# Fitting a minibinder to a universal stress protein

How do you grip a surface that mixes exposed backbone, greasy side chains and negative charge? This site on a universal stress protein from Klenkia poses that problem. A strand at Leu105 to Leu108 offers hydrogen-bonding groups, one helix presents Trp33 near small alanines, and another sets Leu96, Ala97 and Ala100 among acidic Asp93 and Glu101.

Target sequence: MELGQVDGSWPGADAWLVCGVSGSPNSRAALRWALREAAERDAKVMAVRVWAGGAAAARAECERDLVATVRAAVQDTGVRGRTWVRLLDGDPDGVLAALAEEADLLVLGSHEVSHGG

Starting binder: MERERRLVIVAGNRPVRALVRGIPLEFSSDGESVRLPLGDGTVAVVRRRDGRLEIEATAKVSSREERLAFYRRVVRFALELAEEIDREARQ

Here is the predicted structure of the unmutated complex.
């Protein structure tokens, strides 16, 4: 797995797409789209999930799932070497808004996600 | 200073119909767009393209605080639209 970091800057020098990743099929489609778009733009992708709280073990599992999801998208698209993965704590609106301040584009999947009940 | 924020919602190729904040949004074909005021001088244009909704929002802002509020407003709208699209798809 190739997970890079922007040396010395958070998206200031490079073009960035920020993609919200919830693990849903629509979110996975959004990530694949973001990767292909980043390749066309010669940009980088930050795949982000927001963690609203819970047990440490649940957070660790969420992080592993996020990484696996991103790895699958990289494999599916063949777009390598331009993807960073972040699990961030906070509320989705605030976290995504702060990231959108610096990103060139924010990408979301439609969220047919939580049926739990 | 005028600020622009772009977002993309990946929604698939089906027609999109949504009601967000009492505003009906309908996208049956590519190229269709709707222009919406989001409040506080923020204007968004939502355009359908190839299974996506592209949101371009602009506002005149004069401080960092106003800029962050603008981004929160646009992100909140985008999340609401994404949620409503999911709700309509379940119907």

The 91-residue binder begins with its first strand paired to the target's strand and its helix lying against the acidic helix. All structures and binding effects here are computed, not measured. Every edit changes the binder, and each design is compared with the baseline, the best design so far.

## 1. Does Glu88 to Ala make binding tighter, looser or the same?

Result: The same, by prediction. Neither side chain at this helix position keeps a steady hold on the target, so removing the charge plausibly costs little. Binder Asp86 stops packing against target His111, with no evident penalty. The baseline stays.

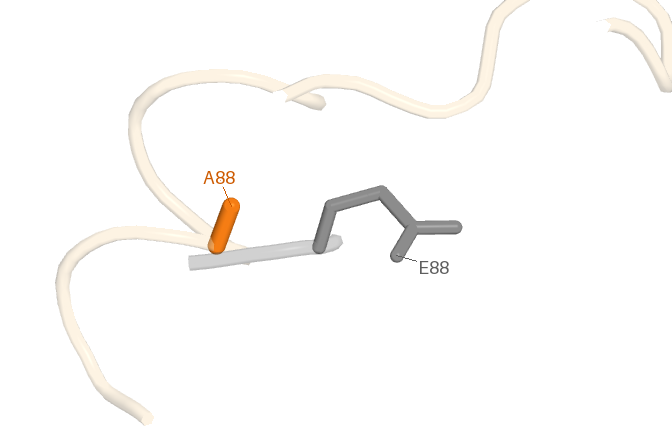
Glu88 to Ala, with no target residue near enough to draw; close-ups show old side chains in gray, new ones in orange and target residues in blue. Dashes in these pictures mark polar contacts in a single prediction; the text goes by what most predictions agree on, which may be fewer bonds.

## 2. What happens with Tyr71 to Leu, Ala78 to Lys, Leu79 to Ile and Arg90 to Tyr?

Result: Predicted binding falls sharply. In the baseline helix, Tyr71 covers target Ala97, Ala100 and Glu101, Leu79 meets Asp93 and Leu96, Ala78 grazes Leu108, and Arg90 pairs with Glu112. The variant has no reliable docked structure, so the damage cannot be traced. The edits are dropped.

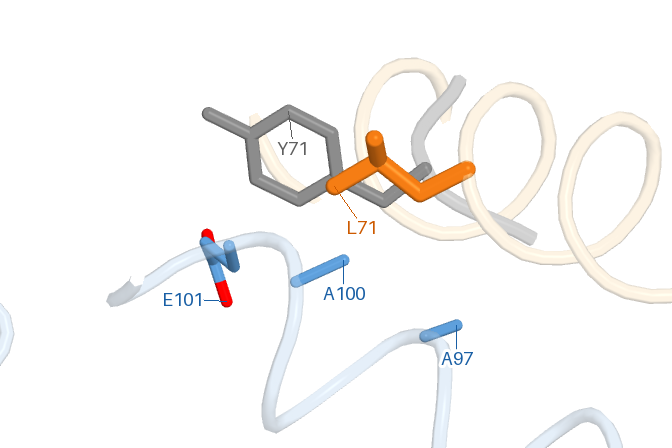
Tyr71 to Leu, with target Ala97, Ala100 and Glu101.

## 3. Can I order Ala11 to Ile without worrying about losing binding?

Result: Yes, binding is expected to improve. On the first strand, Ala11 has no steady contact, while Ile only brushes target Leu108. The binder also shifts, with Arg5 leaving target Ala100 and Val8 leaving Trp33. These contacts hardly explain the gain, though branched isoleucine generally suits strands. This becomes the baseline.

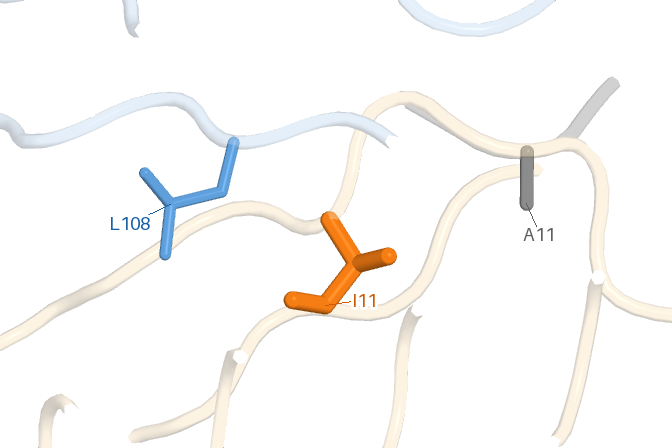
Ala11 to Ile near target Leu108, with the old binder overlaid on the new pose.

## 4. Do Gly12 to Ile and Tyr71 to Phe improve or worsen binding?

Result: They improve it in the model. Ile12 keeps glycine's backbone hydrogen bonding with target Leu108 and adds packing against Ala29, Ala30 and Trp33, plausibly covering an exposed greasy patch. On the helix, Phe71 retains contact with target Ala97 and Glu101 and regains Ala100. The credit cannot be divided, and both edits enter the baseline.

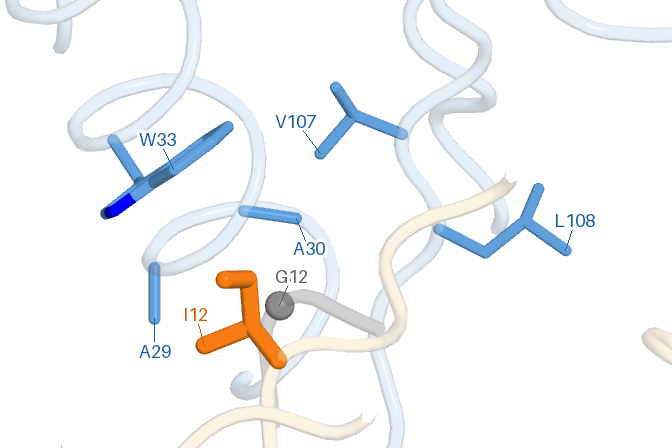
Gly12 to Ile, with target Ala29, Ala30, Trp33, Val107 and Leu108.

## 5. Are Val75 to Ala and Leu79 to Met likely to harm binding?

Result: Yes, the predicted harm is large. Val75, in the binder's helix, touches target Asp93, Leu96 and Ala97, but alanine reaches only Ala97. Met79 keeps leucine's partners, target Pro92, Asp93 and Leu96. A gap at position 75 is a reasonable suspect, although methionine's flexibility could also matter. The baseline stands.

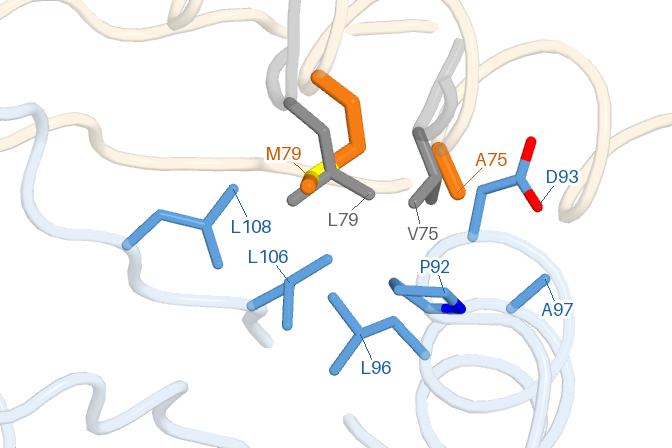
Val75 to Ala and Leu79 to Met, with target Pro92, Asp93, Leu96 and Ala97.

## 6. What is the verdict on Arg14 to Asp and Phe71 to Tyr: tighter, looser or the same?

Result: About the same, as computed. Loop position 14 has no lasting target contact with either charge. Tyrosine covers target Ala97, Ala100 and Glu101 as phenylalanine does, suggesting that either ring fits. Binder Arg72 loses its salt bridge to target Asp93 without an obvious cost. Neither edit is kept.

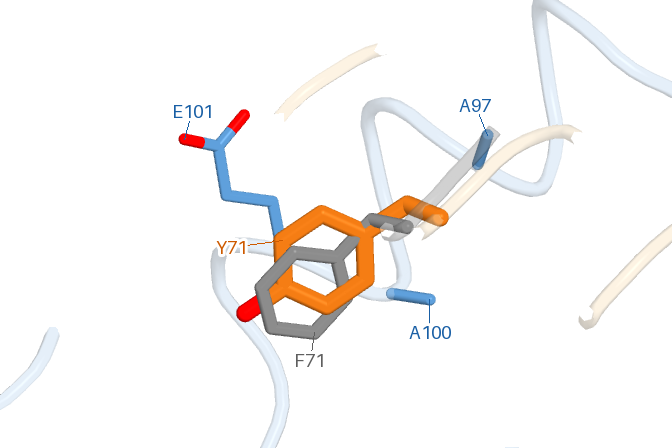
Phe71 to Tyr, with target Ala97, Ala100 and Glu101.

## 7. What happens to binding with Arg14 to Asp and Leu79 to Tyr?

Result: It likely goes down. Asp14 again makes no steady contact, which directs suspicion to the helix. Tyr79 meets target Pro92, Asp93 and Leu96, as leucine does, but binder Val75 loses target Ala97. The bulkier ring may disturb the fit between the helices. The baseline stays.

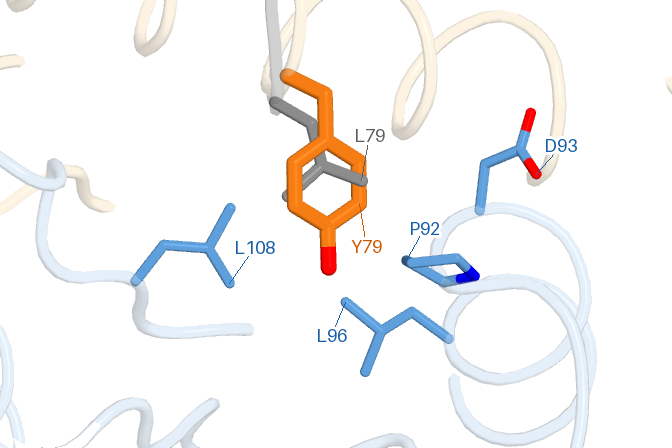
Leu79 to Tyr, with target Pro92, Asp93, Leu96 and Leu108.

## 8. Can I order Phe71 to Ile, Asp86 to Leu, Ala89 to Leu and Arg90 to Leu without losing binding?

Result: No, predicted binding drops. Along the helix, Ile71 loses the ring's contact with target Ala100, and Leu86 cannot make aspartate's hydrogen bond to the His111 backbone. Leu89 merely grazes target Asn26, and position 90 remains unengaged. The added leucines seem to find little to bury against, but no single edit can be blamed. All are dropped.

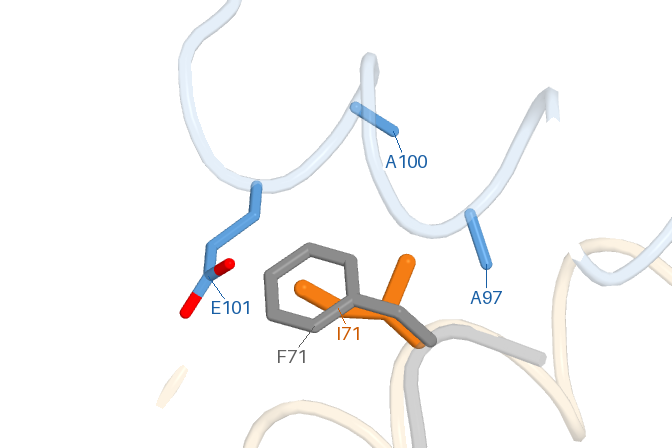
Phe71 to Ile, with target Ala97, Ala100 and Glu101.

## 9. Do Ile12 to Gly, Phe71 to Leu, Val75 to Ile and Asp86 to Leu improve or worsen binding?

Result: They greatly worsen predicted binding. Gly12 still pairs with the target's strand but uncovers Ala29, Ala30 and Trp33. Leu71 keeps the ring's partners, Ile75 additionally reaches target Leu106, and Leu86 gives up hydrogen bonding to His111. Lost packing at position 12 is a plausible cause, though it is not isolated. The baseline holds.

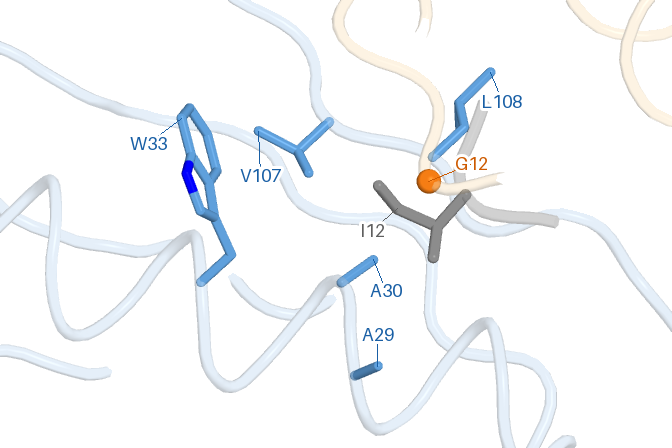
Ile12 to Gly, with target Ala29, Ala30, Trp33, Val107 and Leu108.

## 10. Are Arg3 to Glu, Val10 to Ala, Val45 to Leu and Leu68 to Lys likely to be harmful?

Result: No, they are predicted to help. Ala10 gives up valine's contact with target Leu105 but keeps Trp33 and the backbone pairing with Leu106 and Leu108. Nearby binder Ile12 gains target Val107, perhaps because the strands settle together better. Strand positions 3 and 45 have no steady target contact. Helix position 68 only skims target Glu101 before and after, though lysine suits that charge. All four edits join the baseline, their separate effects unknown.

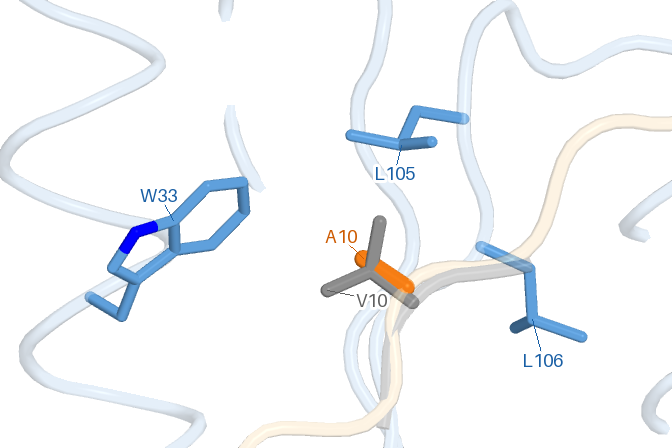
Val10 to Ala, with target Trp33, Leu105 and Leu106.

## 11. Do Glu84 to Ala and Asp86 to Glu make binding tighter, looser or the same?

Result: The same, in the model. Helix position 84 stays out of contact. Asp86 only brushes target Asn26 and Ser110, whereas the longer glutamate hydrogen-bonds to Asn26 and the backbone of His111 and Glu112. Such bonds may merely replace bonds to water. The baseline is unchanged.

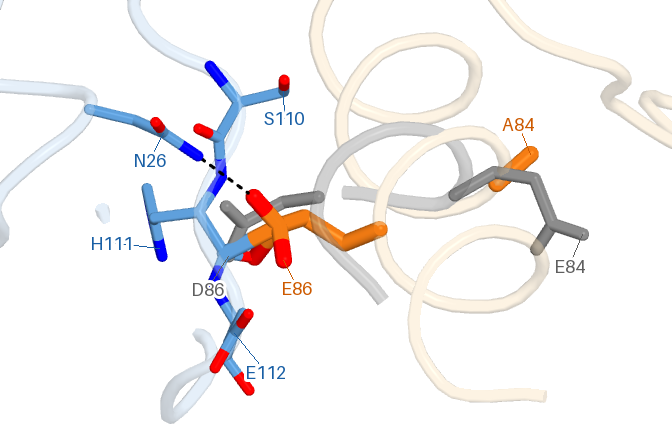
Glu84 to Ala and Asp86 to Glu, with target Asn26, Ser110, His111 and Glu112.

## 12. What happens with Ala10 to Pro, Ile12 to Gly, Asn13 to Arg and Phe71 to Ala?

Result: Expected binding drops steeply. Pro10 touches target Ala30, Trp33 and Val107, but proline has no backbone NH, and the pairing with Leu106 and Leu108 disappears. Gly12 loses all steady contact, as the binder shifts. Loop residue Arg13 lacks asparagine's light touch on target Asn26 and Gly109, and Ala71 scarcely reaches Ala97 and Glu101. Both strand and helix appear compromised, and the baseline stays.

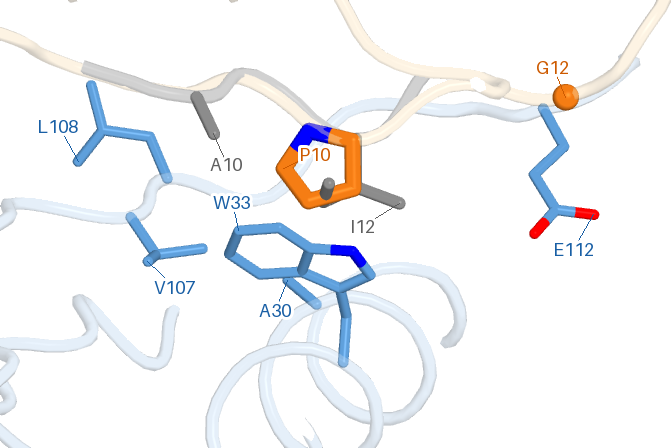
Ala10 to Pro and Ile12 to Gly near target Ala30, Trp33, Val107 and Leu108, with the old binder overlaid on the new pose.

## 13. Can I order Asp86 to Glu alone without losing binding?

Result: Yes, predicted binding holds steady. Glutamate packs against target His111 in place of aspartate's glancing contacts. The hydrogen bonds of design 11 do not recur, suggesting that they are not a firm anchor. The baseline keeps Asp86.

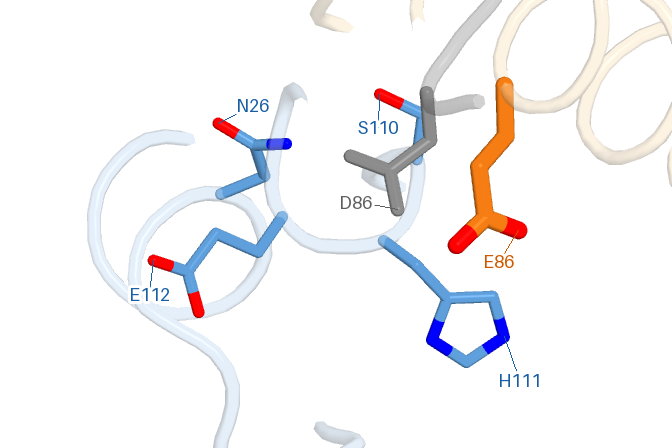
Asp86 to Glu, with target Asn26, Ser110, His111 and Glu112.

## 14. Does Phe71 to Trp improve or worsen binding?

Result: It worsens predicted binding considerably. Tryptophan still touches target Ala97, Ala100 and Glu101, but the binder moves. On its first strand, Leu7 loses target Ala100, Ile9 loses Leu106 and Ala10 loses Trp33. This lone edit suggests that the double ring is too large for the spot and displaces other packing. Phe71 stays.

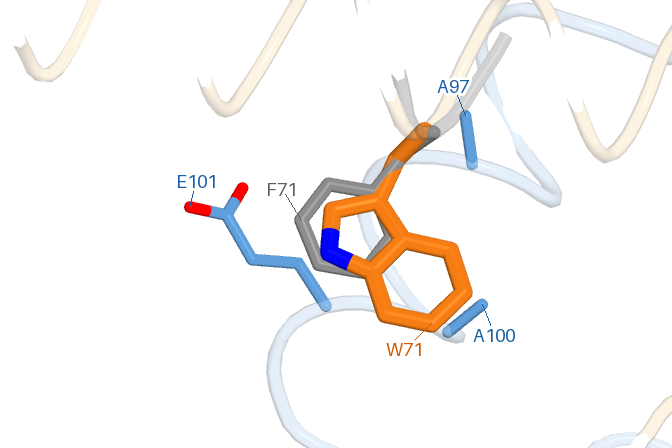
Phe71 to Trp, with target Ala97, Ala100 and Glu101.

## 15. Are Leu19 to Glu and Asp86 to Glu likely to be harmful?

Result: No, they are predicted to be neutral. Position 19, on the second strand, has no steady target contact either way. Glu86 just grazes target Asn26 and Ser110, like aspartate, so the interface scarcely changes. Neither edit is carried forward.

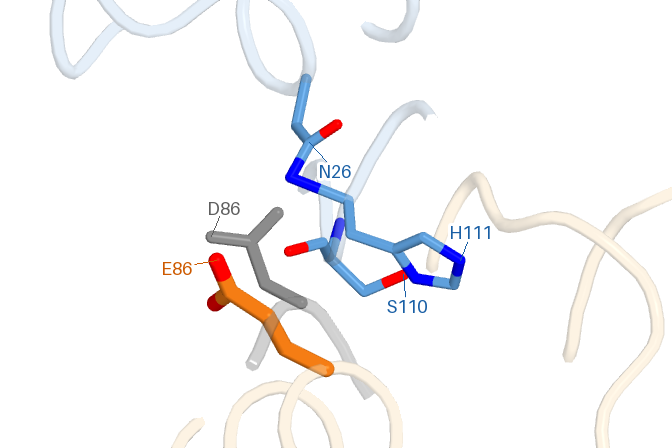
Asp86 to Glu, with target Asn26, Ser110 and His111.

## 16. What is the verdict on Ala10 to Gly and Glu83 to Leu: tighter, looser or the same?

Result: Looser, by prediction. Gly10 preserves the backbone pairing but loses target Trp33, and binder Ile12 loses Val107. On the helix, Leu83 adds only a faint touch on target His111 where glutamate had no steady contact. Glycine's missing methyl group and extra flexibility probably contribute, though the edits are not separated. The baseline stands.

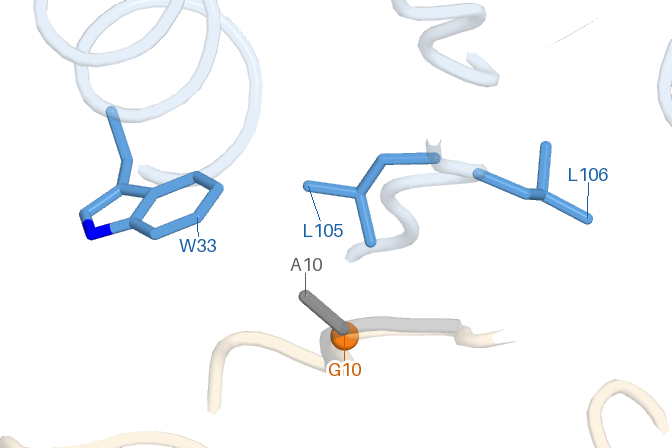
Ala10 to Gly, with target Trp33, Leu105 and Leu106.

## 17. What happens to binding with Arg21 to Asn?

Result: It likely stays put. This loop position makes no steady contact with the target before or after, so its positive charge appears dispensable. The baseline remains.

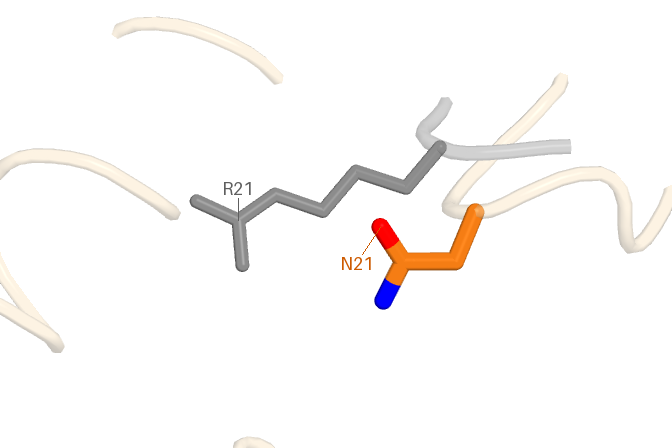
Arg21 to Asn, with no target residue near enough to draw.

## 18. Can I order Leu7 to Asn, Ile12 to Leu, Asn13 to Arg and Arg72 to Gln without losing binding?

Result: No, the predicted loss is large. On the strand, polar Asn7 only skims target Ala100, where leucine packs. Leu12 loses target Ala30, Trp33, Val107 and the pairing with Leu108, and loop residue Arg13 finds no partner. On the helix, neutral Gln72 trades salt bridges to target Asp91 and Asp93 for packing on Ala97. The binder shifts and its strand partly unpairs, so the blame cannot be assigned. The edits are dropped.

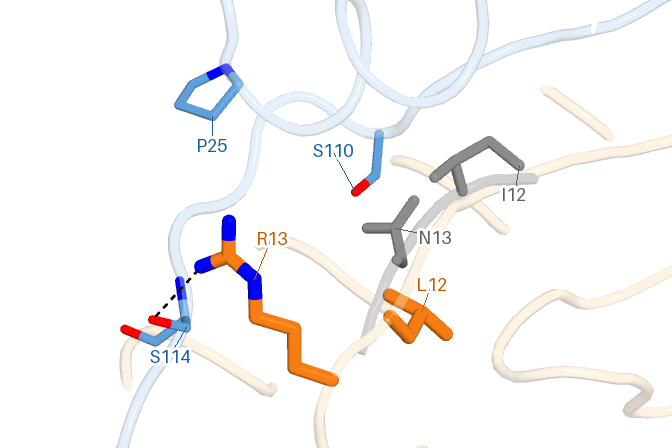
Ile12 to Leu and Asn13 to Arg near target Pro25, Ser110 and Ser114, with the old binder overlaid on the new pose.

## The overall best design

Design 10 comes out on top, with a confidently modelled interface and far better predicted binding than the start. It carries Arg3 to Glu, Val10 to Ala, Ala11 to Ile, Gly12 to Ile, Val45 to Leu, Leu68 to Lys and Tyr71 to Phe.

Final binder: MEEERRLVIAIINRPVRALVRGIPLEFSSDGESVRLPLGDGTVALVRRRDGRLEIEATAKVSSREERKAFFRRVVRFALELAEEIDREARQ

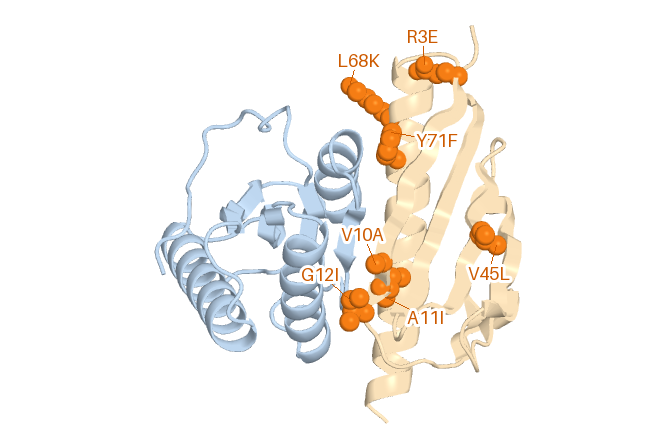
The final complex, with the target in pale blue, the binder in pale orange and side chains that differ from the start as orange spheres.

## What this target wants

The predictions favor a binder strand whose positions 8, 10 and 12 pair with the backbone of target Leu106 and Leu108. Its side chains are nonpolar: Leu7, Val8 and Ile9, a small Ala10 against target Trp33, Ile11, and Ile12 covering target Ala30, Trp33 and Val107. Binder Arg52 also rests against that tryptophan.

On the binder's helix, they favor a single aromatic ring at 71, with Val75 and Leu79 covering the target surface around Leu96. Binder Arg67, Arg72 and Arg76 supply positive charge for target Glu101, Asp91 and Asp93, though no edit isolates their value.

The predictions argue most clearly against tryptophan at 71. Combined edits also caution against glycine or proline at 10, glycine at 12, alanine at 75 and tyrosine at 79. Lengthening Asp86 to Glu, or changing outlying positions such as 21 and 88, brings no predicted gain.